User: How does this 69-residue minibinder sit on its target, the bacterial diadenosine tetraphosphatase ApaH/serine/threonine protein phosphatase of the PP2A family?

Target: MRLALMTDLHANKEAFSACLAHAEQQGATDYAFTGDFVGYGADPAWVVDTVMEYVARGAIAVQGNHDAAAAREARSSMHSEAREVIQWTRGQLSAEQITFLAELPLVRERERMLFVHASANDPPKWEYVTSIDEAEKSLSATDCRMVFSGHVHGPALYRRTDDGRMGAHLPTPAKRIPISAQHQYLVIPGSVGQPRDGNSASCYAMYDDQTRELSYFRIPYDHGAAARRVIAAGLPIVFAMRLIEGI

Starting design: MKITIPGPPQYYDDGNFYRIIVEIEDFEGILEGEVQLFVLQMTEEEFKKITREEIEKLAIEKAKKYLSR

Predicted structure:
Amino acid sequence: MRLALMTDLHANKEAFSACLAHAEQQGATDYAFTGDFVGYGADPAWVVDTVMEYVARGAIAVQGNHDAAAAREARSSMHSEAREVIQWTRGQLSAEQITFLAELPLVRERERMLFVHASANDPPKWEYVTSIDEAEKSLSATDCRMVFSGHVHGPALYRRTDDGRMGAHLPTPAKRIPISAQHQYLVIPGSVGQPRDGNSASCYAMYDDQTRELSYFRIPYDHGAAARRVIAAGLPIVFAMRLIEGI
Amino acid sequence: MKITIPGPPQYYDDGNFYRIIVEIEDFEGILEGEVQLFVLQMTEEEFKKITREEIEKLAIEKAKKYLSR
Repeated sequence: MRLALMTDLHANKEAFSACLAHAEQQGATDYAFTGDFVGYGADPAWVVDTVMEYVARGAIAVQGNHDAAAAREARSSMHSEAREVIQWTRGQLSAEQITFLAELPLVRERERMLFVHASANDPPKWEYVTSIDEAEKSLSATDCRMVFSGHVHGPALYRRTDDGRMGAHLPTPAKRIPISAQHQYLVIPGSVGQPRDGNSASCYAMYDDQTRELSYFRIPYDHGAAARRVIAAGLPIVFAMRLIEGI
Repeated sequence: MKITIPGPPQYYDDGNFYRIIVEIEDFEGILEGEVQLFVLQMTEEEFKKITREEIEKLAIEKAKKYLSR
């Protein structure tokens, strides 16, 4: 199985299209989408439809906090401009698309792999994982050997050895990383639709369970076109500028 | 010991805060041969005032606290 791992799609048609094409070229056989299909971006209906098509063909999908907000009411803790985009997004989606987002599970498990948008520790809290202690807490919430997450829009790999030692890595694009059966891993692919690590290129990961190799990819896409679509939709200009700067 | 700030500060729309990721390599022998990521979370006001020296000091203190568990 060659599993493509894509998260934080954020209604970015250009980025998602580029990553899907690249994953196909890389021989992806299976797909997992770990949440936030909407929010920030200008093409929520297209992205949700595309995820629905992949799920109909066996892909895994879990709910992110922006998906939950779009399916229900926006949270008071969400910044006003982000809530503004969510309100607009609800008007762009059909009843079927809203139902799909609402019915997404928070967690999925498959063959000792766990898929969750945020931390596996209390998934409804949407806790961020950007440090070894936060990663340790997430990995401690399951006996699965691999945890695939999003929510943090920068790529990272966390490792826990059998004796409990934690390590972290900021992965080098396109470098194959061997995965040991002796360790537990937390994989954060980085954002497809809104990278925040200073690189505007889209980010996703691929895991080959036969070779036990993990790869992270940075995929250039027409971020200018994506930014112009945000502006043309009348959405806050800050979200167009973030696509350009990768922040 | 080597201390790196590998990327820009990350702003989080849900809760309105910043995170700075600090990479520490070869910290105090216990981290020898491993890379560790520590995070500093702060308000916008704190972020505007913080210096590189202060970031490194706080990250080292977090690393010491983590290792004393």

Model: All structures and effects here are computed predictions and may not reflect real binding. In the binder's fourth strand, Val35 and Leu37 form backbone hydrogen bonds with target Ala168 and Ile132. Its second helix lays Tyr66 against target Ile132 and Asp133. Binder Tyr12 and Phe17 rest on target Tyr128, and binder Arg19, Glu34 and Arg69 form salt bridges with target Glu134, Arg159 and Glu136, respectively.

User: In the first round, do the binder substitutions Gly29 to Glu, Glu34 to Asp and Leu67 to Phe strengthen or weaken binding?

Model: They are predicted to strengthen it, making this the incumbent, the design carried forward. In a binder loop, Glu29 gains a salt bridge to target Arg165, while the shorter Asp34 keeps the bridge to Arg159 and adds contact with Gly167. Binder Phe67 grazes target Ile132. Acids probably suit this basic patch, though no substitution is isolated.

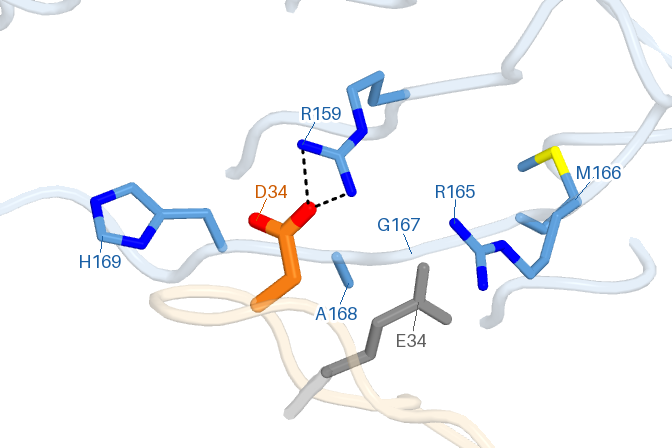
Binder Glu34 to Asp, old side chain gray and new orange, near target Arg159 and Gly167 in blue. Throughout, dashed lines are the polar contacts of just the one model drawn; the text counts only contacts that most of the models share.

User: In what direction, if any, would Gly33 to Asn and Tyr66 to Asn move binding?

Model: Sharply downward in the prediction. In the incumbent, Gly33's backbone bonds to target His169, and Tyr66 covers target Ile132, Asp133 and Glu136. A small polar asparagine may replace that ring poorly, but the variant cannot be placed reliably, so its contacts are unknown.

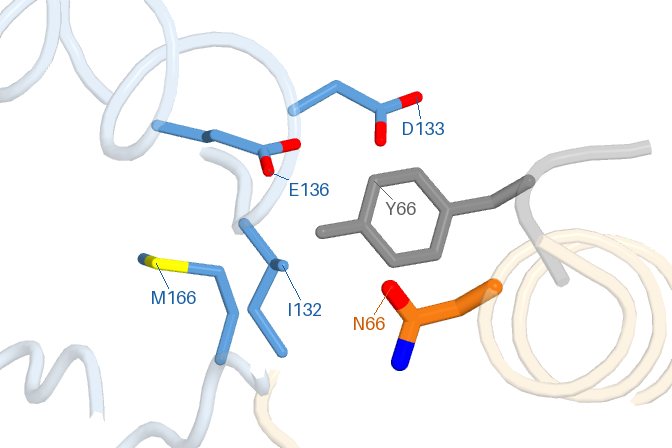
Binder Tyr66 to Asn, near target Ile132, Asp133 and Glu136.

User: With Arg19 to His, Glu29 to Asp and Gln36 to Arg, does the incumbent lose or gain affinity?

Model: It loses much predicted affinity. On the binder's third strand, His19 touches target Thr130 but lacks arginine's hydrogen bond there and its bridge to Glu134. Binder Asp29 loses target Arg165, and binder Arg36 only skims Ile132. Lost charge pairing may contribute.

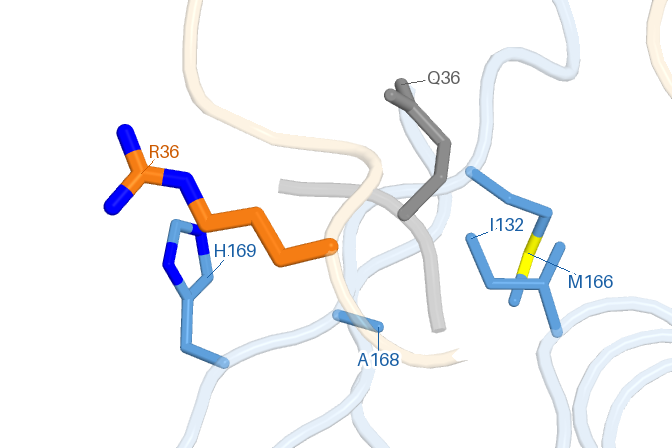
Binder Gln36 to Arg, near target Ile132 and Ala168.

User: Would Pro6 to Ile, Tyr12 to Leu and Gly15 to Leu be a gain or a loss?

Model: A large predicted loss. The original residues meet target Leu170, Tyr128 and the Ser77 backbone, respectively. Removing a ring or reshaping the loops could matter, but no dependable arrangement emerges to distinguish these explanations.

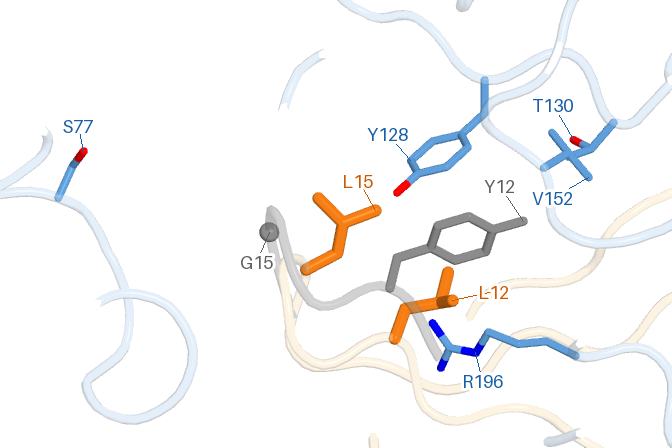
Binder Tyr12 to Leu and Gly15 to Leu, near target Tyr128 and Ser77.

User: What do Gly33 to Tyr, Gln36 to Met and Arg69 to Lys do to binding?

Model: They greatly weaken modelled binding. Binder Tyr33 trades the backbone bond to target His169 for contact with Arg159, and the binder's terminal Lys69 loses the bridge to target Glu136 despite keeping its charge. Binder Met36 still rests on target Ile132, so the other two look likelier causes.

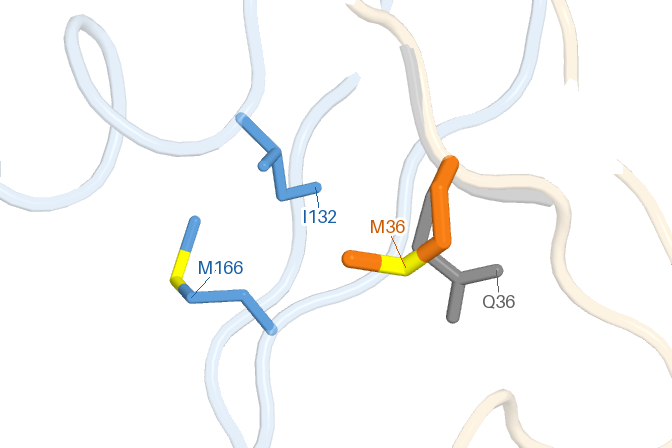
Binder Gln36 to Met, near target Ile132 and Met166.

User: Are Tyr11 to His, Leu31 to Gln and Gly33 to Lys predicted to strengthen or weaken binding?

Model: They are predicted to weaken it. Binder His11 retains the backbone bond to target Arg196, but binder positions 31 and 33 release target Arg159 and His169. A new bridge from binder Glu32 to target Arg165 apparently cannot compensate.

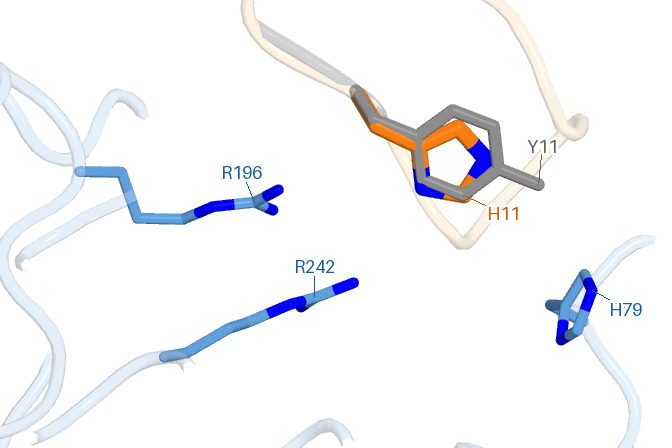
Binder Tyr11 to His, near target Arg196 and Arg242.

User: Which way would Asn16 to Leu, Leu31 to Glu and Leu37 to Trp move binding?

Model: Steeply downward, as computed, with no trustworthy placement. In the incumbent, Asn16 and Leu31 touch target His79 and Arg159, while Leu37 nestles among target Tyr158, Ala168 and Leu170. Tryptophan may be too bulky for that space.

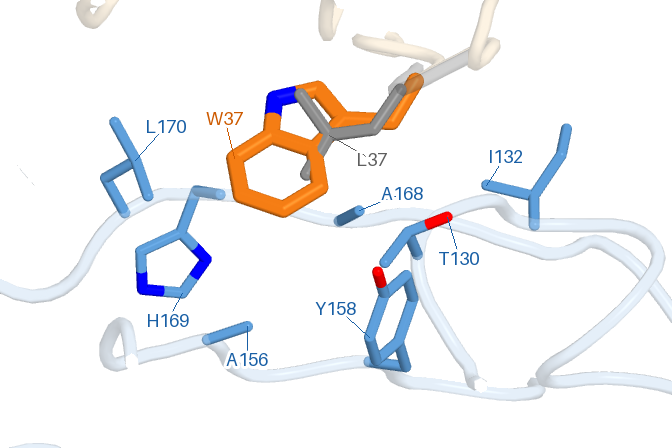
Binder Leu37 to Trp, near target Tyr158, Ala168 and Leu170.

User: Does the variant with Asp14 to Val and Gln36 to Val lose or gain affinity?

Model: It is expected to lose a great deal. Binder loop residue 14 exchanges a salt bridge to target Arg75 and a hydrogen bond to Ser77 for contact with Met78. Binder Val36 stays against target Ile132. The lost polar contacts are suspects, but binder Leu31, Gly33 and Val39 also lose contacts.

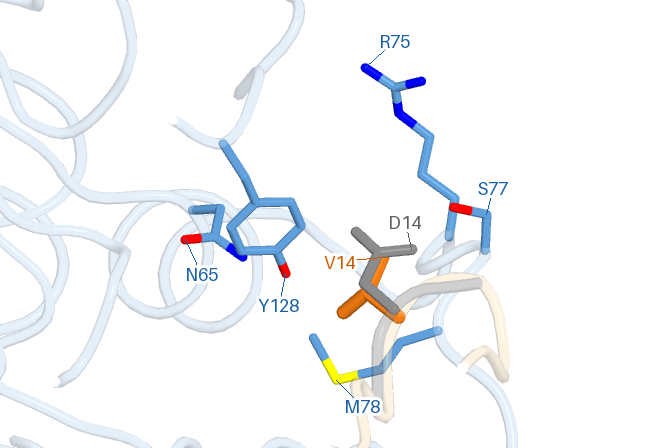
Binder Asp14 to Val, near target Arg75, Ser77 and Met78.

User: Would Arg19 to Tyr, Ile21 to Gln and Val35 to Met be a gain or a loss?

Model: A heavy predicted loss. Binder Tyr19 touches target Thr130 without arginine's hydrogen bond or salt bridge, and binder Gln21 leaves Thr130. Binder Met35 loses the backbone pairing with target Ala168. Two strands seem to loosen together.

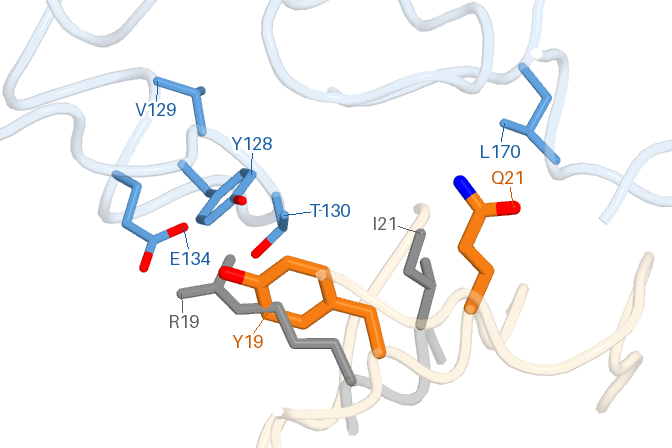
Binder Arg19 to Tyr and Ile21 to Gln, near target Thr130 and Glu134.

User: What do Asn16 to Phe and Phe17 to Lys do?

Model: They markedly weaken predicted binding. Binder Phe16 still meets target His79, but Lys17 loses the ring's contact with target Tyr128. The neighbouring binder loop also loses bonds to target Arg75, Ser77 and His79, suggesting a wider disturbance.

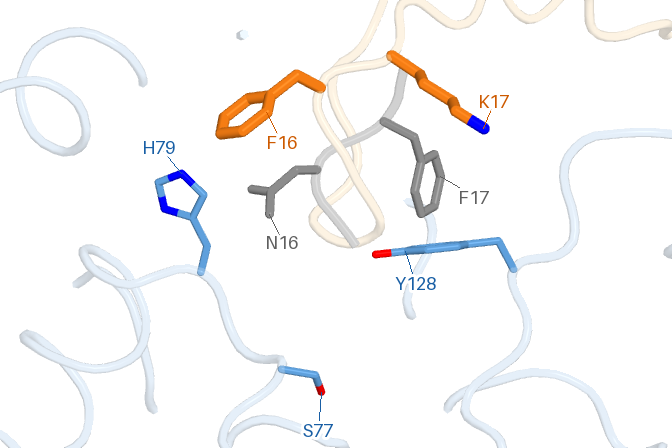
Binder Asn16 to Phe and Phe17 to Lys, near target His79 and Tyr128.

User: Do Asn16 to Gly, Glu29 to Gly and Val39 to Ala strengthen or weaken binding?

Model: Neither; predicted binding stays about the same, and the incumbent remains. The glycines give up target His79 and Arg165, while binder position 39 shifts from target Ser131 to Thr130. Binder Gly33's backbone bond also disappears. These contacts, including the Arg165 bridge, appear dispensable unless the alanine offsets their loss.

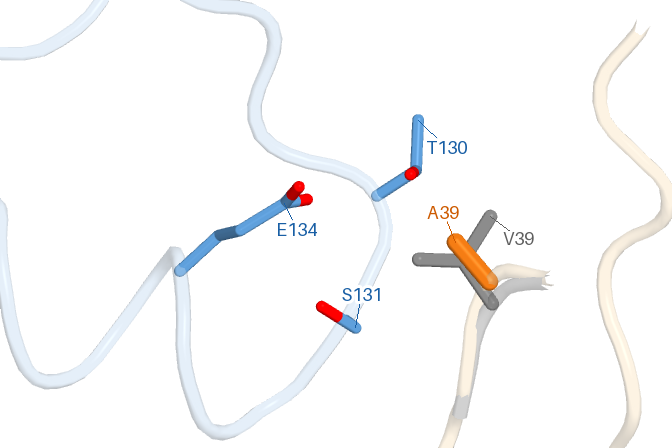
Binder Val39 to Ala, near target Thr130 and Ser131.

User: In what direction would Gln36 to Val with Val39 to Ala move binding?

Model: Upward in the prediction, giving a new incumbent. Binder Val36 only brushes target Ile132, but Ala39 rests on target Thr130 and bonds through its backbone to Ser131. Binder Phe38 gains contact with target Ser131 and Asp133, and binder Phe67 with Ile132. Smaller side chains may let the strand settle closer. Both substitutions appear in earlier rounds that bring no gain, so their partners seem to matter.

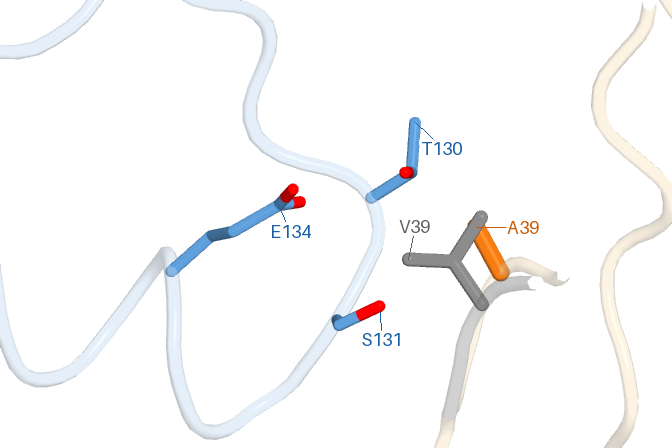
Binder Val39 to Ala, near target Thr130, Ser131 and Glu134.

User: With Gln10 to Met, Phe38 to Ile and Tyr66 to Phe, is affinity lost or gained?

Model: Predicted affinity rises, and all three carry forward. Binder Met10 lies against target Asp197, whereas glutamine only grazes Val152 and Arg196. Binder Phe66 loses the hydrogen bond to target Glu136 but adds nonpolar Met166, and binder Tyr12 gains target Val152. This packing may outweigh the binder's lighter contact at Ile38 and the lost bridge from its Asp14 to target Arg75, though individual credit is unclear.

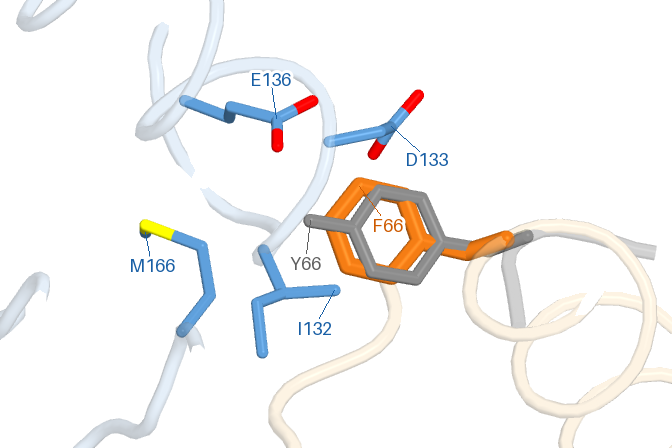
Binder Tyr66 to Phe, near target Ile132, Glu136 and Met166.

User: Would Pro6 to Leu, Glu23 to Val and Phe66 to Tyr be a gain or a loss?

Model: Neither one, as modelled, so the incumbent stays. Binder Leu6 keeps contact with target Leu170, and binder Val23 meets it more fully than glutamate does. Binder Tyr66 restores the hydrogen bond to target Glu136 while retaining Met166, suggesting that the ring matters more than its hydroxyl.

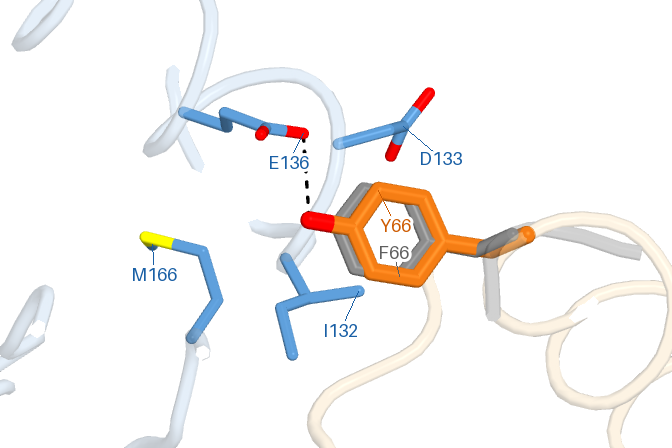
Binder Phe66 to Tyr, near target Glu136 and Met166.

User: What do Pro6 to Leu, Phe17 to Leu and Asp34 to Glu do to binding?

Model: They weaken predicted binding. Binder Leu6 and Glu34 keep target Leu170 and Arg159, but binder Leu17 loses Tyr128, and binder Pro8 and Met10 leave target Asp197. Like lysine, leucine seems a poor replacement for the ring at 17, although neither is tested alone.

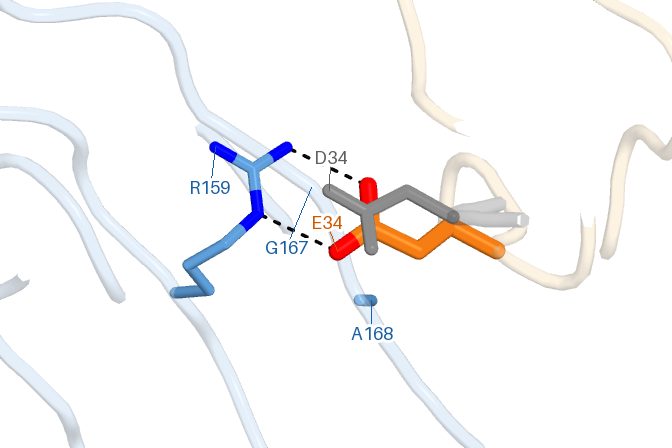
Binder Asp34 to Glu, near target Arg159 and Gly167.

User: Which design is best overall, and what does this target want?

Model: The incumbent from round thirteen is predicted to bind far better than the start, with a confidently modelled interface. It carries Gln10 to Met, Gly29 to Glu, Glu34 to Asp, Gln36 to Val, Phe38 to Ile, Val39 to Ala, Tyr66 to Phe and Leu67 to Phe.

Final design: MKITIPGPPMYYDDGNFYRIIVEIEDFEEILEGDVVLIALQMTEEEFKKITREEIEKLAIEKAKKFFSR

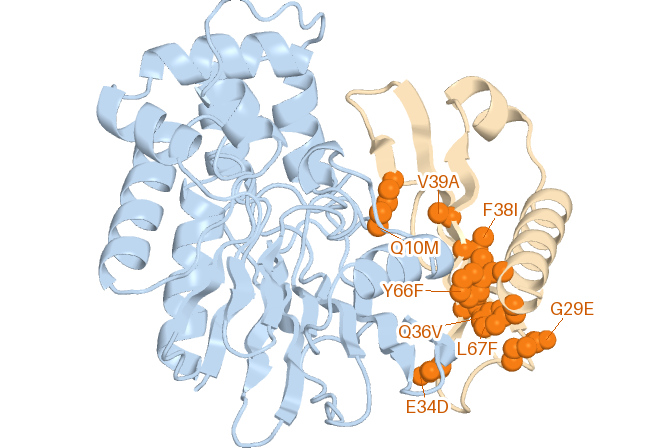
The final complex, target pale blue and binder pale orange, with side chains that differ from the start as orange spheres.

The predictions favor a binder strand whose Val35 and Leu37 pair with the backbone of target Ala168 and Ile132, with compact residues at binder positions 36 and 39. They favor aromatic rings at binder 12 and 17 against target Tyr128, and at binder 66 and 67 against Ile132, with binder Met10 beside target Asp197. Around these, they favor complementary charges: binder Arg19, Asp34 and Arg69 facing target Glu134, Arg159 and Glu136.

They disfavor variants that replace binder Arg19 or Gly33, remove the rings at 12, 17 or 66, enlarge 35 or 37, or put valine at 14. Because every round combines substitutions, each of these preferences remains an inference.